The target is the CUB domain of human enteropeptidase.

Target sequence: CGGPFELWEPNTTFSSTNFPNSYPNLAFCVWILNAQKGKNIQLHFQEFDLENINDVVEIRDGEEADSLLLAVYTGPGPVKDVFSTTNRMTVLLITNDVLARGGFKANFTTG

Starting nanobody, numbered sequentially along its chain: DVQLVESGGGLVQPGGSLRLSCAASGRPLSDFITGWFRQAPGKEREFIGAIYYNGIGTYYAVSEKGRFTISRDNSKNTLYLQMNSLRPEDTAVYYCAAARSLRGWLRPEGYDYWGQGTLVTVSS

Co-folded model of the target and the binder:
């Protein structure tokens, strides 16, 4: 997918590669969501459809590889909103070489 | 706080294959995004690909065209680069590297820890 894709504007919509078509196999894609200092981030998935078990979306509270893991979503949606405790949130799409699905479409707000 | 040591470089004929290893110590590779770079004589370090800390998700530079495969063996705390269909232009020093940040792993500046490098020469 490339990345990291940095998103700064609240209410910005972003999606998996090729959405609404199938995401790539063996992918590692990174979105970093940014808010002003003192603000939190709310992530909402408008659409979510991943291959169960092997394809995941990881959501982390921060921008480091060891940041707190807030959620790991897989399979067909819908999925719950995710809230950060910091002004940074990372969304990662990690897929294997098995069948892909339509992926996800998401937006975030800050508060 | 992680030490990386590459091995497996050497002389290989065009069309041949070679597997590089990167042994890590001090911390598990699952704490990092880890990747491979190379530097040909007179050129800047070039990103080859990276593997996510779960050991499954990978990203490769477009120029590799599926000739190279990154993998990891957690039991040995070792990163691998399998190189196939080697060409003379693949001649370079190959480096493994580890990054803590999710922001900068596509560029050398985003990696915190580096190995010493292993030379690969592709020549008849």

All structures and outcomes described here come from computation, and none is an experimental measurement.

## Variant 1: a hydroxyl in CDR2

Problem: The edit p.Tyr53Phe removes a hydroxyl from the binder's CDR2. What follows?

Solution: The variant ranks higher and becomes the working design. Tyr53 hydrogen-bonds to target Glu58 and Arg60, whereas Phe53 keeps only the contact with target Ala65. Elsewhere, binder Thr58 gains a backbone hydrogen bond with target Leu26, and binder Trp105 reaches target Gly2. The hydroxyl's bonds may not repay the cost of taking polar groups out of water.

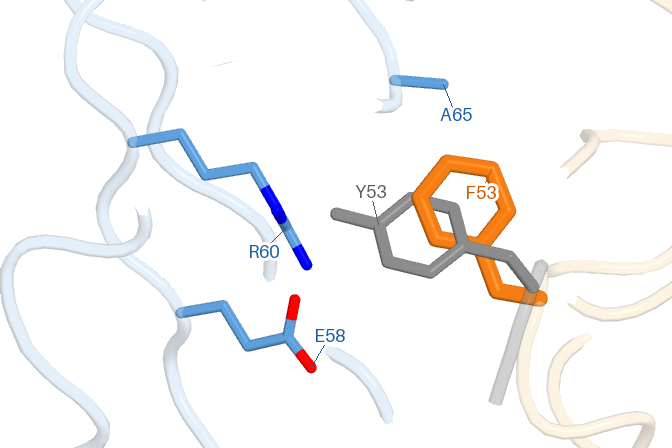
The edit p.Tyr53Phe beside target Glu58, Arg60 and Ala65, with the old side chain gray, the new one orange and target residues blue. Each close-up shows one of several predicted models, with close polar atoms joined by dashes; the text counts only contacts that most of the models share.

## Variant 2: a larger ring at 59

Problem: How does the design respond to p.Tyr59Trp, also in CDR2?

Solution: Computed binding goes down sharply, and the edit is dropped. Tyr59 rests against target Cys1 and Gly2, but with tryptophan the binder cannot be placed reliably. The double ring may be too large for this spot.

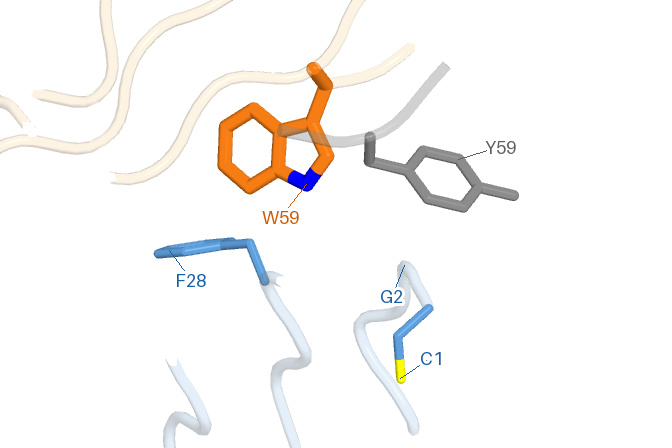
The edit p.Tyr59Trp with target Cys1, Gly2 and Phe28.

## Variant 3: bulk at 99

Problem: In CDR3, p.Ala99Trp replaces a small side chain with the largest. Does it matter?

Solution: The variant ranks far lower, so alanine stays. Ala99 has no consistent contact with the target, and the variant yields no trustworthy complex. Contacts therefore offer no explanation, though tryptophan might disturb the loop's shape.

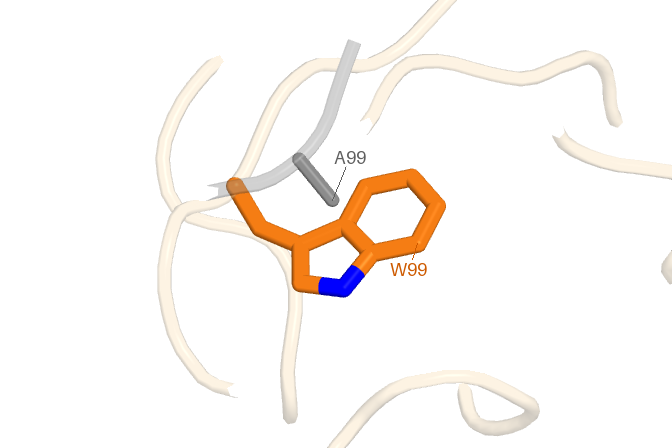
The edit p.Ala99Trp, with no target residue near enough to draw.

## Variant 4: aromatic to aliphatic

Problem: What does p.Trp105Ile, an exchange of hydrophobic residues in CDR3, do?

Solution: The modelled interaction gets weaker, and tryptophan is retained. Trp105 spans target Gly2, Gly3, Pro4, Phe28 and Val30, while Ile105 reaches only Pro4. Binder Tyr52 also trades its hydrogen bond to target Glu58 for one to Arg60. A broad, flat ring seems to cover this patch better than a short, branched chain.

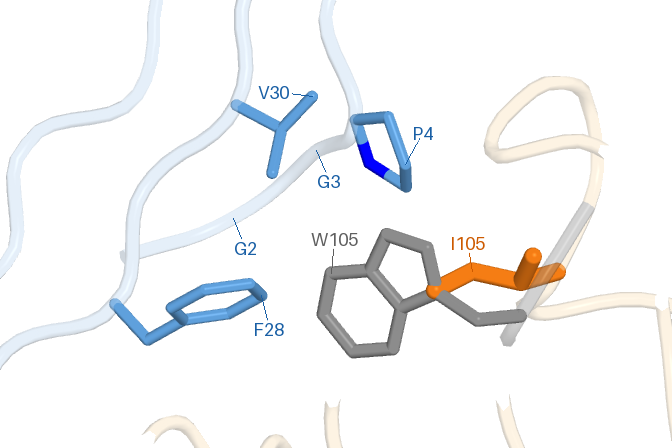
The edit p.Trp105Ile with target Gly2, Gly3, Pro4, Phe28 and Val30.

## Variant 5: positions 53 and 99

Problem: Now p.Phe53Arg in CDR2 comes with p.Ala99Tyr in CDR3. How does the pair fare?

Solution: It is superior by the score, and both edits enter the working design. Where Phe53 simply touches target Ala65, Arg53 hydrogen-bonds to its backbone and lies against target Arg60 despite their shared positive charge. Binder Tyr52 gains a hydrogen bond to that arginine, while binder Thr58 loses its bonds to target Leu26. Tyr99 makes no lasting contact, but neither edit can be credited alone. Its acceptance does suggest that tryptophan's trouble at 99 is more specific than being aromatic.

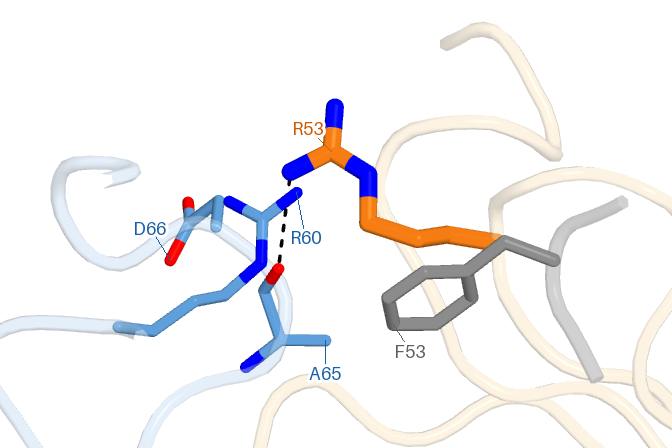
The edit p.Phe53Arg with target Arg60, Ala65 and Asp66.

## Variant 6: positions 53 and 102

Problem: What if p.Arg53Glu reverses a CDR2 charge while p.Leu102Thr makes a CDR3 residue smaller and more polar?

Solution: The variant is far inferior by the score, and neither edit is kept. In the working design, Leu102 nestles among target Glu63, Glu64, Ala65, Thr90 and Leu92, and binder Arg53 bonds to that alanine's backbone. The variant has no dependable docked structure. Lost hydrophobic packing at 102 is a plausible cause, but the glutamate may contribute.

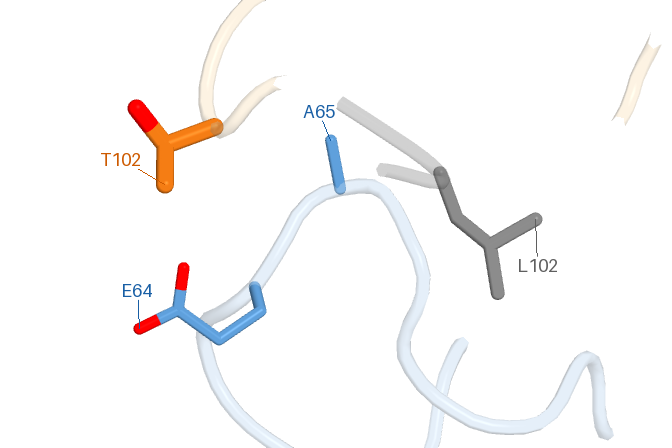
The edit p.Leu102Thr near target Glu64 and Ala65, with the old binder laid onto the new pose.

## Variant 7: charge at 53

Problem: What does a charge reversal do on its own, as p.Arg53Asp?

Solution: Computed binding is essentially unchanged, and the working design keeps arginine. Asp53 gives up the contacts with target Arg60 and Ala65 and sits near the similarly charged target Glu58. Either charge thus meets a like-charged neighbour, which may be why neither has the advantage.

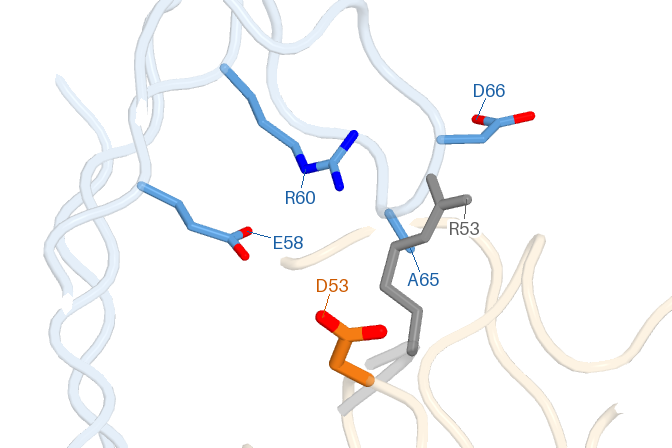
The edit p.Arg53Asp with target Glu58, Arg60, Ala65 and Asp66.

## Variant 8: two aromatic edits

Problem: Suppose p.Arg53Tyr restores the original CDR2 residue and p.Trp105Phe shrinks a CDR3 ring. Which way does the ranking move?

Solution: The variant ranks much lower, and both edits are discarded. Tyr53 touches target Ala65 without arginine's hydrogen bond to the backbone, and binder Tyr52 loses its bond to target Arg60. Phe105 retains most of tryptophan's contacts but misses target Gly2. These modest losses may add up, although they do not clearly account for so large a fall.

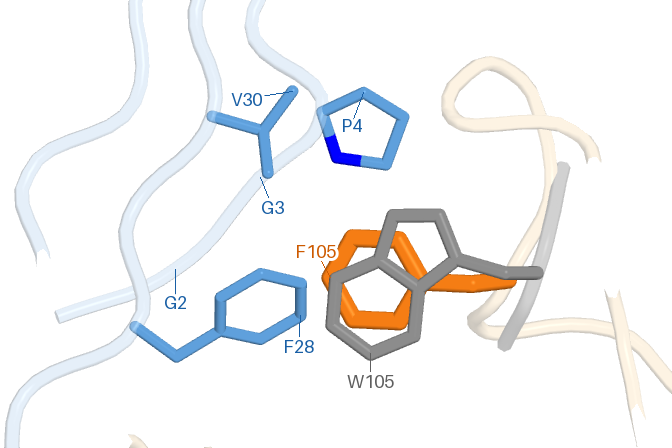
The edit p.Trp105Phe with target Gly2, Gly3, Pro4, Phe28 and Val30.

## Variant 9: neighbours in CDR3

Problem: Together, p.Trp105Ile and p.Leu106Tyr shift the aromatic position along by one. What is the result?

Solution: The modelled interaction weakens, leaving the working design as it is. Leu106 only grazes target Gly3, whereas Tyr106 hydrogen-bonds to its backbone and presses against it and Pro4. However, Ile105 covers only target Pro4 and Phe28, and binder Tyr59 lets go of target Cys1 and Gly2. The new tyrosine apparently cannot make up for the missing tryptophan.

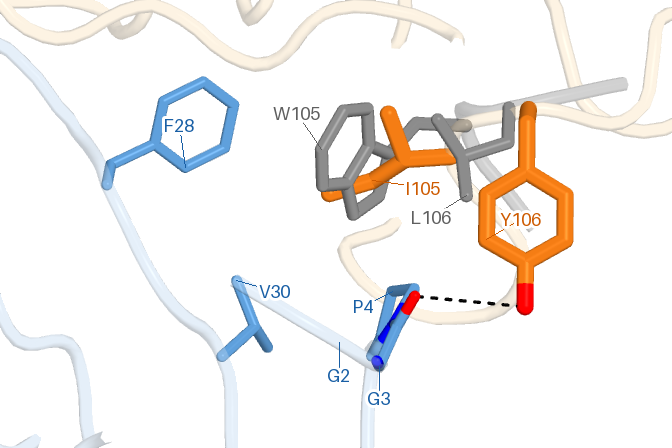
The edits p.Trp105Ile and p.Leu106Tyr with target Gly2, Gly3, Pro4, Phe28 and Val30.

## Variant 10: positions 99 and 102

Problem: CDR3 loses one ring through p.Tyr99Ala and gains another through p.Leu102Phe. What would you expect?

Solution: Computed binding goes up, and both edits are carried forward. Phe102 preserves leucine's contacts, including the backbone hydrogen bond with target Glu63, and extends to target Val30 and Ile32. Ala99 merely brushes target Ala65, while binder Trp105 gains a bond to the backbone of target Gly3 and loses Pro4. Fuller hydrophobic packing at 102 is a reasonable inference, though that edit is not tested alone.

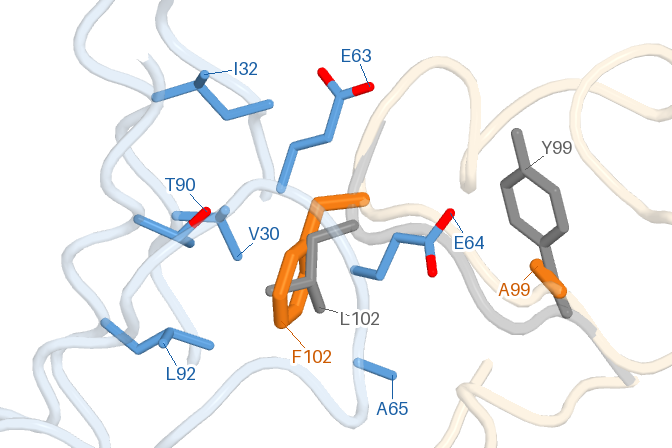
The edits p.Leu102Phe and p.Tyr99Ala with target Val30, Ile32, Glu63, Glu64, Ala65, Thr90 and Leu92.

## Variant 11: polarity at 58

Problem: In CDR2, p.Thr58Ile keeps a branched shape but removes the hydroxyl. What changes?

Solution: The variant ranks about level with the working design, and threonine remains. Both residues only skim target Leu26 and Phe28, so added hydrophobicity probably has little to act on. Binder Phe102 loses its contacts with target Glu63 and Glu64 but picks up Phe28.

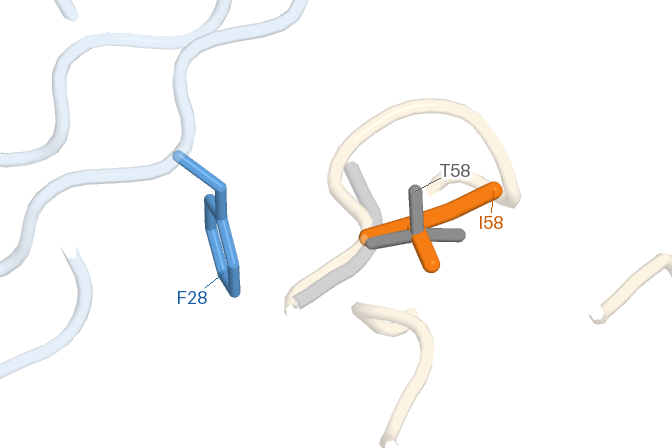
The edit p.Thr58Ile beside target Phe28.

## Variant 12: a side chain at 57

Problem: What happens when p.Gly57Met adds a long, nonpolar side chain to CDR2?

Solution: The variant is inferior by the score and is set aside. Met57 turns glycine's glancing contacts with target Phe28 and Ile94 into fuller packing. Binder Phe102 loses target Glu63 and Glu64, but it does so in variant 11 without penalty, so the contacts leave the result unexplained. Perhaps the loop needs glycine's backbone freedom.

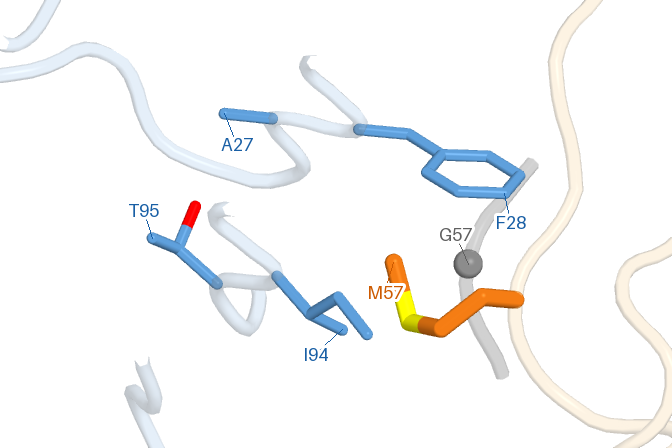
The edit p.Gly57Met with target Ala27, Phe28, Ile94 and Thr95.

## Variant 13: a smaller ring at 52

Problem: How does the smaller, more polar ring of p.Tyr52His perform in CDR2?

Solution: Computed binding falls, so tyrosine stays. Tyr52 lies against target Phe28, Glu58, Leu92 and Ile94 and hydrogen-bonds to Glu58 and Arg60. His52 keeps the bond to target Glu58 and the packing on Phe28 and Ile94, but loses the rest. Tyrosine's length probably lets it serve hydrophobic and charged neighbours at once.

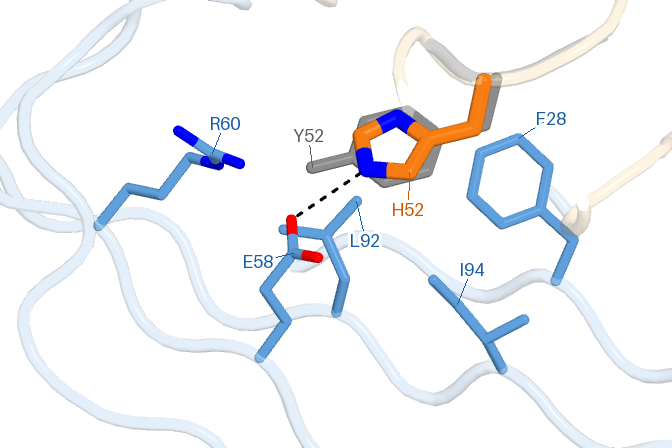
The edit p.Tyr52His with target Phe28, Glu58, Arg60, Leu92 and Ile94.

## Variant 14: charge in CDR1

Problem: In CDR1, p.Asp31Arg turns a negative residue positive. What is the effect?

Solution: The modelled interaction gets slightly stronger, and the edit is kept. Asp31 makes only marginal contact with target Ala65 and Asp66, while Arg31 forms a salt bridge with the latter. The gain may be small because water screens charges at the edge of an interface.

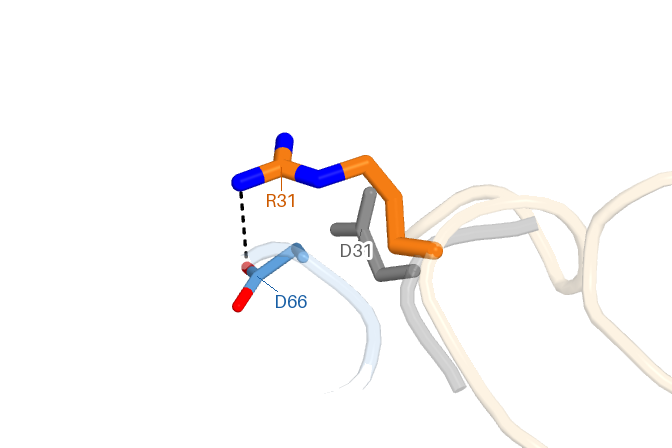
The edit p.Asp31Arg beside target Asp66.

## The resulting design

Variant 14 is the best overall and differs from the start by p.Asp31Arg, p.Tyr53Arg and p.Leu102Phe. It ranks far higher than the starting nanobody, and its interface is predicted with moderate confidence.

Final sequence: DVQLVESGGGLVQPGGSLRLSCAASGRPLSRFITGWFRQAPGKEREFIGAIYRNGIGTYYAVSEKGRFTISRDNSKNTLYLQMNSLRPEDTAVYYCAAARSFRGWLRPEGYDYWGQGTLVTVSS

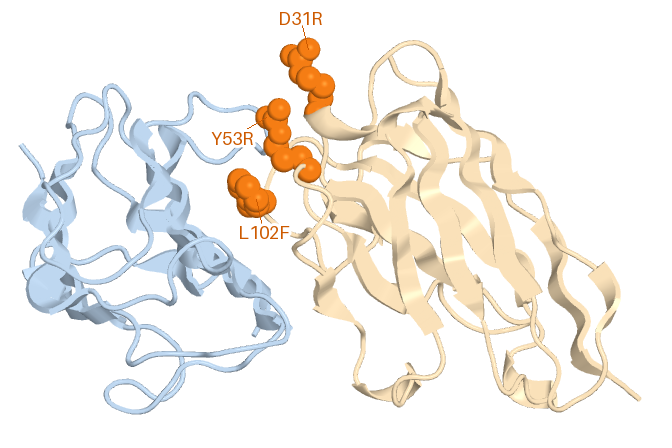
The whole final complex, with the target pale blue, the binder pale orange and side chains that differ from the start as orange spheres.

## What the predictions favor

The predictions favor binder aromatics spread over the target's hydrophobic strands and first few residues. Tyr52 combines packing with two hydrogen bonds, Trp105 supplies a broad ring, and Tyr59 covers the start of the target chain. Binder position 102 appears to suit a large hydrophobic residue such as phenylalanine, although that evidence comes from paired edits.

Around this core, a positive residue at binder position 31 is mildly favored opposite target Asp66. Position 53 is less clear-cut: phenylalanine outranks tyrosine, and arginine and aspartate are about equal. Binder Arg100 bonds to the backbone of target Ala65, and binder Arg103 forms salt bridges with target Glu6 and Glu63, but neither is tested by an edit.

On the binder, the predictions argue against smaller residues at 52 and 105, tryptophan at 59 or 99, methionine in place of Gly57, and Glu53 combined with Thr102.